Student: The target is an FHA domain-containing protein from Actinomycetospora.

Target sequence: MTGWTAHVRADRDHYELVCARDDGSAPVPDFPRDPREFTVELTGEQVAIGRRPVADEATAPARTGTDPASGAPGIDLTGPPRDPGVSHRHAVLLAVGDDRWVVLDTGSTNGTTVNYGAEPLAPDTPVPLSPGDTIHVGAWTTITIRRRDDAAR

Starting binder: QEEEEEDEIRRILLKIFRRFLLRLARNHGVPTEFVRDIFNFISKHMTLEELKELLDDLLDEYEKFKKTGDPAGFIEALMEFIEEELQ

Modelled complex:
């Protein structure tokens, strides 16, 4: 599967929506002081979105999204900066057909939204993605799905 | 670990198909035993890769079904896929 990328960033607009929806049941994390962004090519047939298990964090910290041999998610949100609203197994991108990706929430604690939508995805509800779609997880993390630049054809 | 991940994705896909089929049974007059039999076939006989292919075949038809309430295209796509798998 080729031609698609995921751009990961700390997103103030997502964060503000999370803060506006906060009912006080748990502390909302601070927006990171040193936000980072990175891009991951979507390869293979499935790409996990999540954080590495805590034991792996202590043993082999901080490789962002580029080391499939470590057992890390393909979109590794372990940090730094860490978004504590992201689950270890938060969501998954699945390649279906020749040029289609879907996102599914795999049972996250805090939910997944798409395109700044108000309602979280129901668990196990596939959402087909178009270039430019955004996936929102955690307190401030947004993943933008792009197709590689058409000018490079 | 990879085997555990594939088992988890399989379980997620089966939950998706259960949800699709229950919408048929609840809202559109499809007999419950038909839904149960289709789900049992899918659950027992399809591999992870076949489940992914089935999802790809069904997504557009399911979205049409949700928007229009007419399950005909969704049922047709589902039955065509199952008939191919029985070959």

Tutor: All structures and shifts in binding here are computed, and none has been checked by measurement.

Student: What does I12P do to the starting binder?

Tutor: It makes the design less likely to bind, by the model. I12, in helix 1, rests against the target's D124, whereas the proline version has no reliable placement. Proline lacks the backbone NH needed for helical hydrogen bonding, so it probably distorts this helix. The starting design remains the baseline.

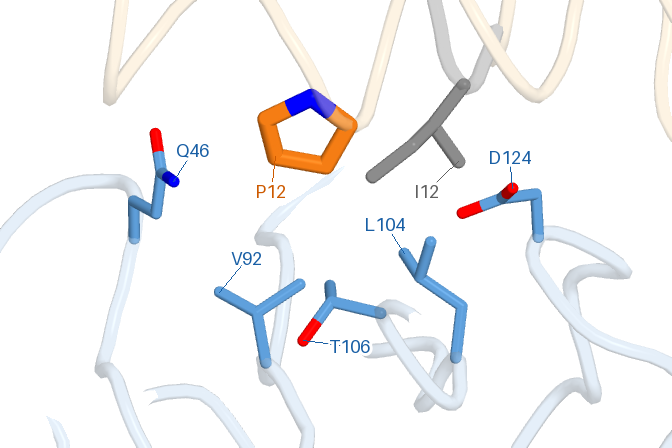
I12P near the target's Q46, V92, L104, T106 and D124, with the old side chain gray, the new one orange and target residues blue. The close-ups each come from a single predicted structure, whose polar contacts are dashed; the description keeps to bonds found in a majority of the models.

Student: What about D60W, in helix 3?

Tutor: Computed binding goes down. D60 forms a salt bridge with the target's R100, and with tryptophan the model cannot settle on a complex. Trading a small, complementary charge for a bulky neutral ring is the likely cost. D60 stays.

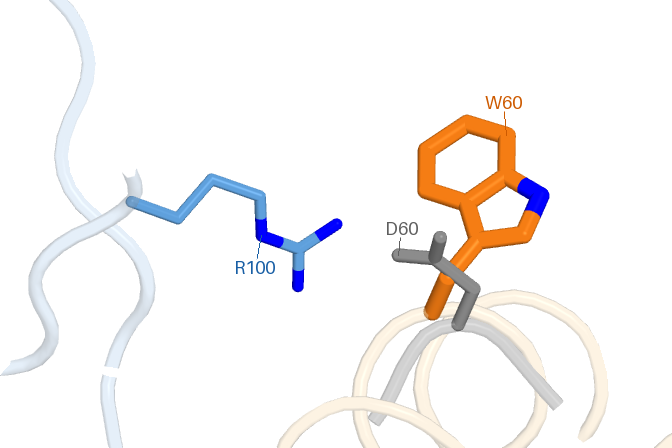
D60W beside the target's R100.

Student: And E6D?

Tutor: It ranks about level with the baseline and is not kept. E6, early in helix 1, only grazes the target's Q46, and the shorter aspartate makes no lasting contact. There seems to be little to lose here.

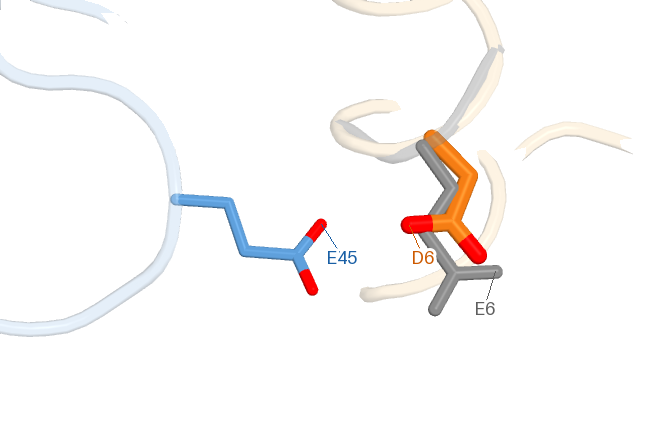
E6D near the target's E45, with the old binder overlaid on the new pose.

Student: How does K15R fare?

Tutor: This design ranks higher and becomes the baseline. K15 in helix 1 hardly reaches the target's D124, but arginine lies against it and forms a salt bridge. Both side chains are positive, so the gain plausibly comes from arginine's longer reach and its broad guanidinium group, which pairs well with a carboxylate.

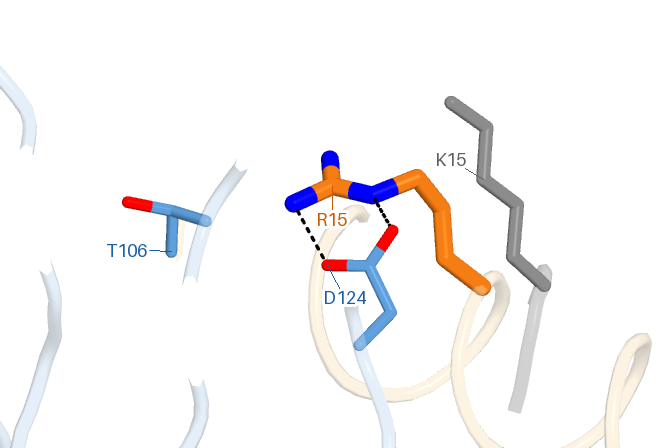
K15R with the target's T106 and D124.

Student: What happens with D56Y?

Tutor: The binder is predicted to bind more weakly, so D56 stays. In helix 3, it sits against the target's G97 and pairs with R100, while the tyrosine version yields no trustworthy pose. The lost salt bridge could matter, or a rigid ring may fit poorly against this loop.

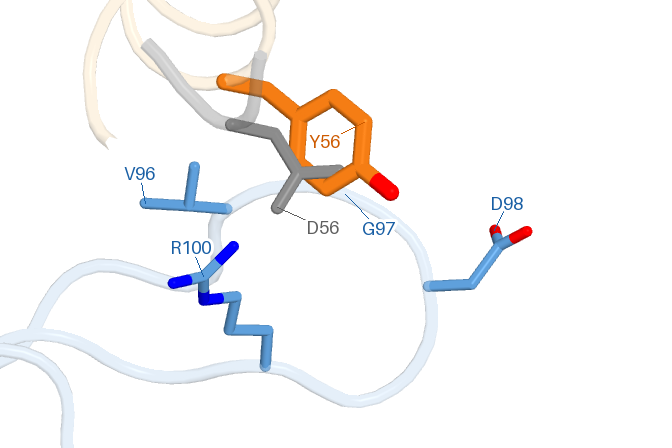
D56Y among the target's V96, G97, D98 and R100.

Student: Suppose E5S, R15Y, K52L and L55Y come together?

Tutor: Computed binding falls sharply, and all are discarded. In the baseline, the binder's R15 and K52 form salt bridges with the target's D124 and E45, L55 leans on its V96, and E5 just brushes its Q46. The new design has no dependable pose. Removing charge pairs from both contacting helices may be responsible, but no single substitution can be blamed.

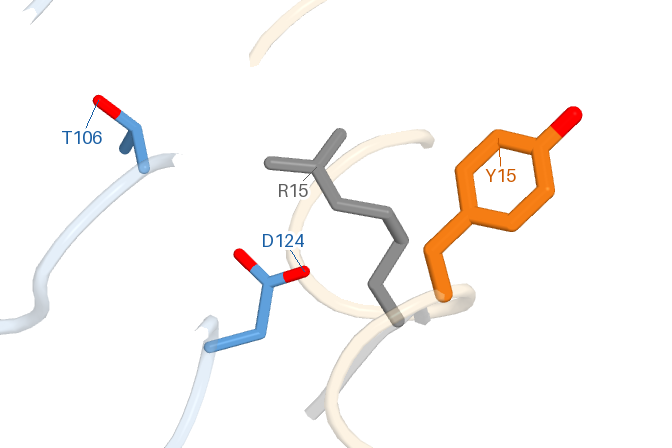
R15Y near the target's T106 and D124, with the variant overlaid on the earlier design's pose.

Student: What about R15N with I16W?

Tutor: Computed binding is essentially unchanged, so the baseline stands. Asparagine gives up R15's hold on the target's D124. I16 touches the target's L104 and P126, whereas tryptophan lies on T125 and P126. Elsewhere, the binder's I12 picks up the target's D124, K52 picks up V96, and L59 shifts from P126 to P128. The new packing may offset the missing salt bridge.

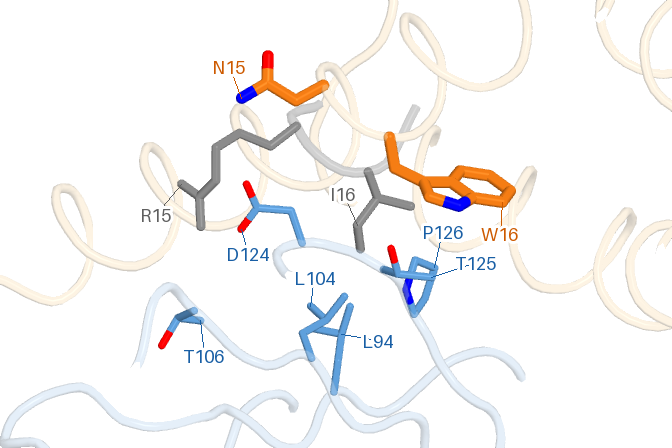
I16W and R15N with the target's L94, L104, T106, D124, T125 and P126.

Student: Does I9L make a difference?

Tutor: Yes, the design is more likely to bind, by the model, and is the new baseline. Either side chain meets the target's Q46, so the visible gains lie in helix 3. There D56 adds a backbone hydrogen bond with the target's R100, and L59 and E63 reach its P128. Leucine suits a helix better than beta-branched isoleucine and may subtly reseat the binder.

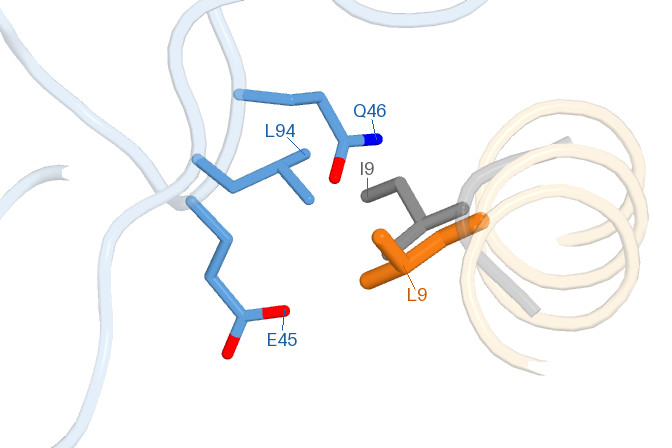
I9L beside the target's E45, Q46 and L94.

Student: How about E4Q, I16L, L55I and E63Y?

Tutor: That design ranks far lower, and none of it is carried forward. Beforehand, the binder's I16 contacts the target's L104 and P126, L55 contacts V96, and E63 contacts P128, while E4 merely skims A62. Afterwards, the placement is uncertain. Leucine and isoleucine branch differently, so swapping them could spoil a close fit, although tyrosine might also contribute.

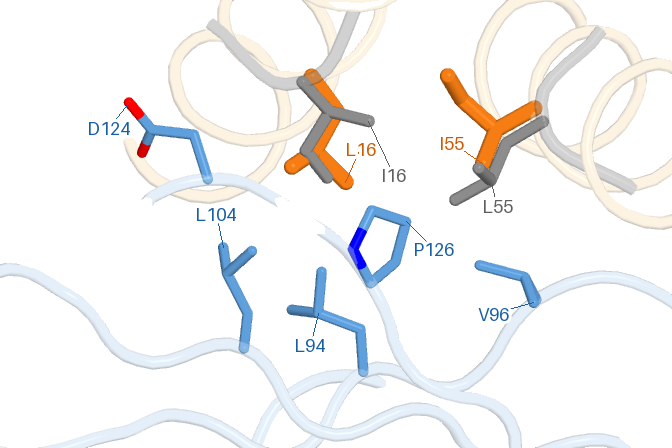
I16L and L55I with the target's L94, V96, L104, D124 and P126.

Student: And E4D, R19Y, L59Y and E63K?

Tutor: The binder is much less likely to bind, by the model, and the baseline holds. Its R19 hydrogen-bonds to the backbone of the target's P123, and its L59 nestles among the target's R100, V102, P126 and P128. The binder's E63 also touches P128, and E4 is marginal. No credible pose emerges for the variant. The tyrosines might break that hydrogen bond and crowd the leucine's site, but their effects cannot be separated from the rest.

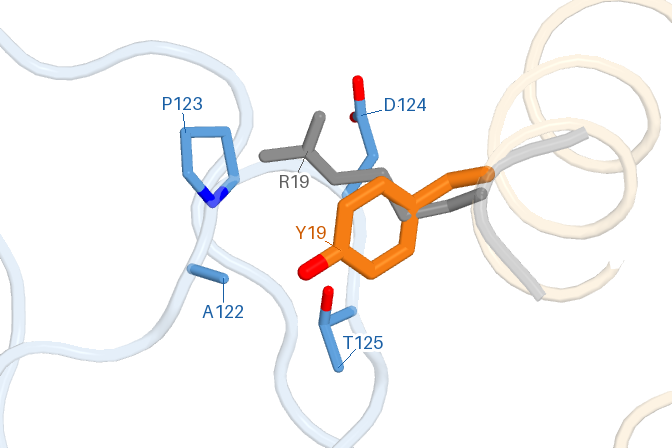
R19Y near the target's A122, P123, D124 and T125, with the variant overlaid on the earlier design's pose.

Student: What does K66Q do alone?

Tutor: The ranking hardly moves, and the baseline keeps lysine. K66 in helix 3 lies against the target's T125. Glutamine has no steady partner, and the binder's E63 also lets go of the target's P128. These contacts appear dispensable.

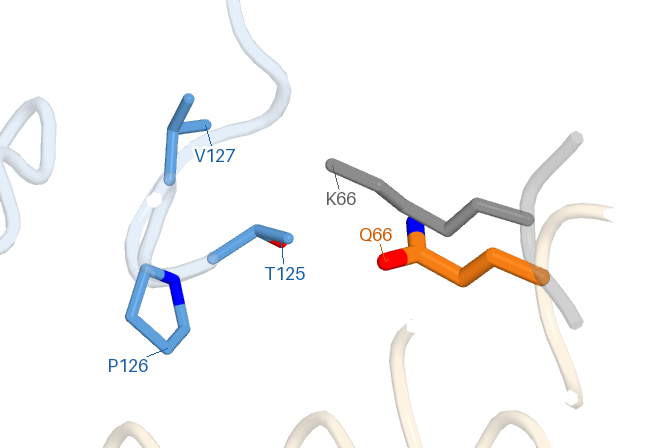
K66Q near the target's T125, P126 and V127.

Student: What comes of E4L, E8D, R15T and I16L, all in helix 1?

Tutor: The design is predicted to bind far more weakly and is dropped. In the baseline, E8 rests on the target's R63 and T64 and pairs with its R89. R15 pairs with the target's D124, I16 covers its L104 and P126, and E4 contributes little. The variant cannot be placed reliably. Shorter side chains at 8 and 15 may fall short of their partners. I16L again accompanies a large drop, which is suggestive but does not isolate it.

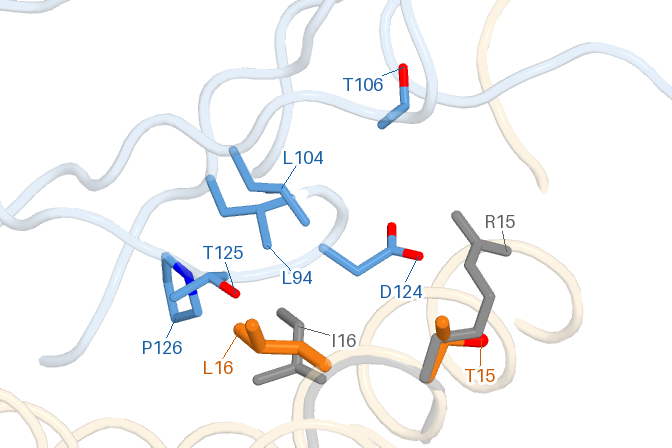
I16L and R15T with the target's L94, L104, T106, D124, T125 and P126, the variant overlaid on the earlier design's pose.

Student: What about D56P with L59V?

Tutor: Computed binding goes down, so neither is kept. Proline retains D56's contact with the target's V96 but loses the salt bridge and backbone hydrogen bond with R100. Valine loses L59's contact with the target's V102 and only brushes R100, P126 and P128. It looks too short for this patch, and proline may also strain helix 3.

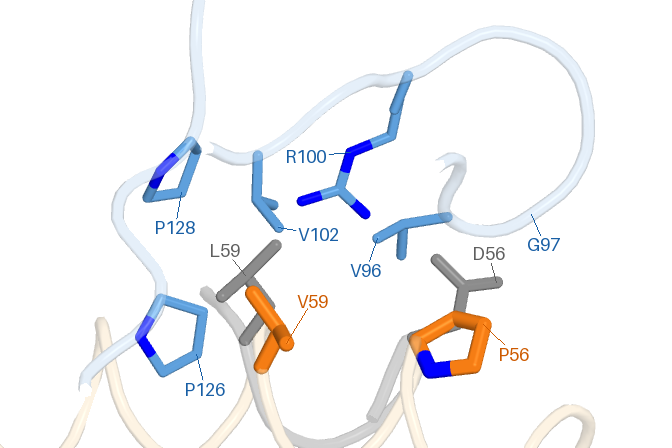
L59V and D56P with the target's V96, G97, R100, V102, P126 and P128.

Student: And D56K with E85A?

Tutor: This pair ranks higher and becomes the baseline. Lysine gives up aspartate's bonds to the target's R100 and lies along its V96 and G97. Position 85, in helix 4, has no stable target contact either way. Lysine's flexible chain may fit where tyrosine's ring seemed not to, though the credit could be shared with E85A. Evidently the salt bridge at 56 is not essential.

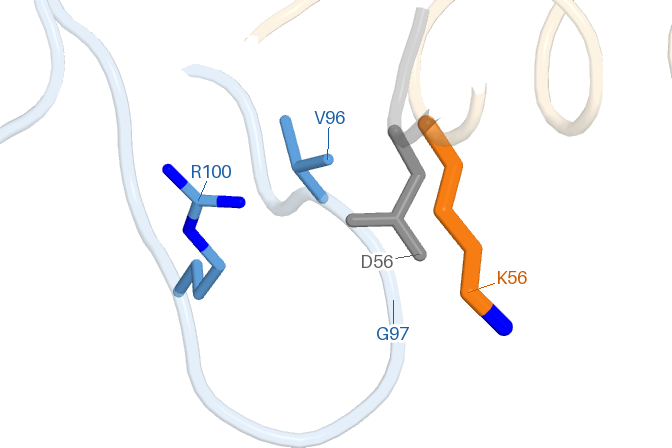
D56K beside the target's V96, G97 and R100.

Student: What happens with R11E, R26E, S43I and K66Q?

Tutor: The design is predicted to bind more tightly, and all are carried forward. Positions 11 and 26 in helix 1 and 43 in helix 2 make no sustained target contact before or after. Glutamine at 66 loses only a faint touch on the target's T125 and P126, and it was neutral alone on the previous baseline. The contacts do not explain the gain. Overall charge or the stability of the binder's fold might.

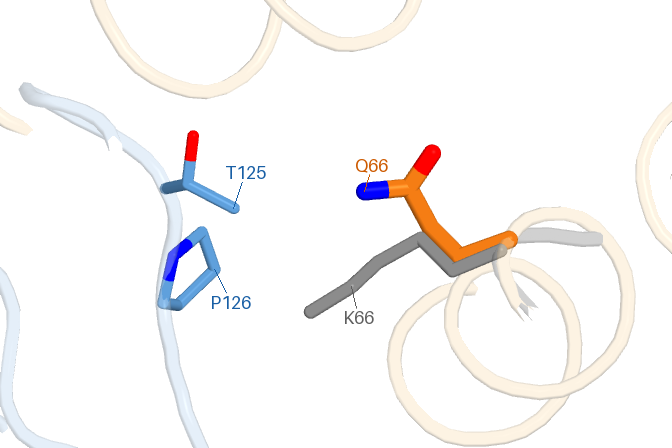
K66Q with the target's T125 and P126.

Student: How does L55F fare?

Tutor: It ranks lower, so leucine stays. L55 in helix 3 touches the target's V96, and phenylalanine extends to V102 and P126 as well. The binder's E49 also moves away from the target's like-charged E45. Both changes look helpful, so the contacts leave the drop unexplained. Perhaps the ring crowds its neighbours.

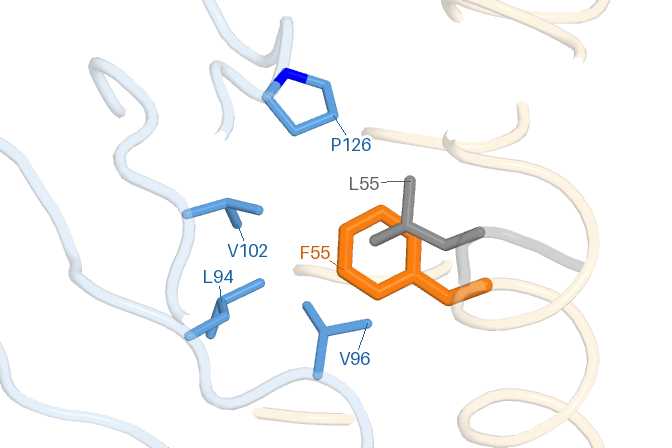
L55F among the target's L94, V96, V102 and P126.

Student: Which design is best overall?

Tutor: The one carrying I9L, R11E, K15R, R26E, S43I, D56K, K66Q and E85A. It ranks far above the start, and its interface is predicted with confidence.

Its sequence is: QEEEEEDELREILLRIFRRFLLRLAENHGVPTEFVRDIFNFIIKHMTLEELKELLKDLLDEYEKFQKTGDPAGFIEALMEFIEEALQ

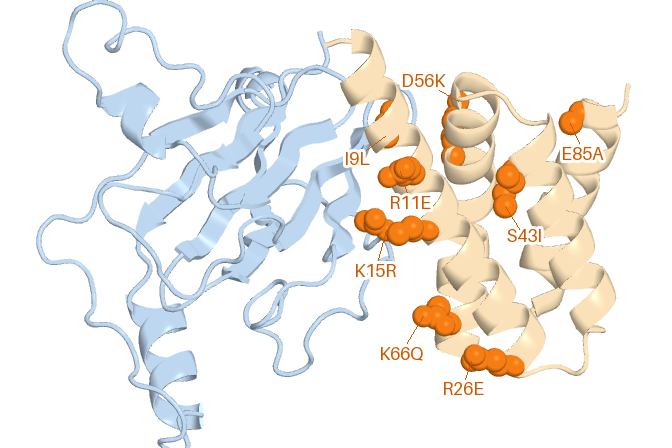
The whole final complex, with the target pale blue, the binder pale orange and side chains that differ from the start as orange spheres.

Student: So what does this target want from a binder?

Tutor: The predictions favor helices 1 and 3 laying aliphatic side chains across the target's strands and the loop around its P126. The binder's I12 covers the target's V92, L94 and L104, I16 covers L104 and P126, L55 meets V96, and L59 spans V96, V102, P126 and P128. The binder's F20 adds a ring against the target's P126. Leucine is preferred at 9, by the target's E45 and Q46, and lysine is accommodated at 56.

Around that core, they favor complementary polar groups, particularly arginine at 15 for the target's D124 and aspartate at 60 for its R100. The best design also pairs its E8 with the target's R89, K52 with E45, and R19 with the backbone of P123, though these positions are never varied alone. Positions 6 and 66 look tolerant.

The predictions disfavor proline within the contacting helices and aromatic rings at 55, 56 and 60. With less certainty, they also argue against changing L59 or putting leucine at 16.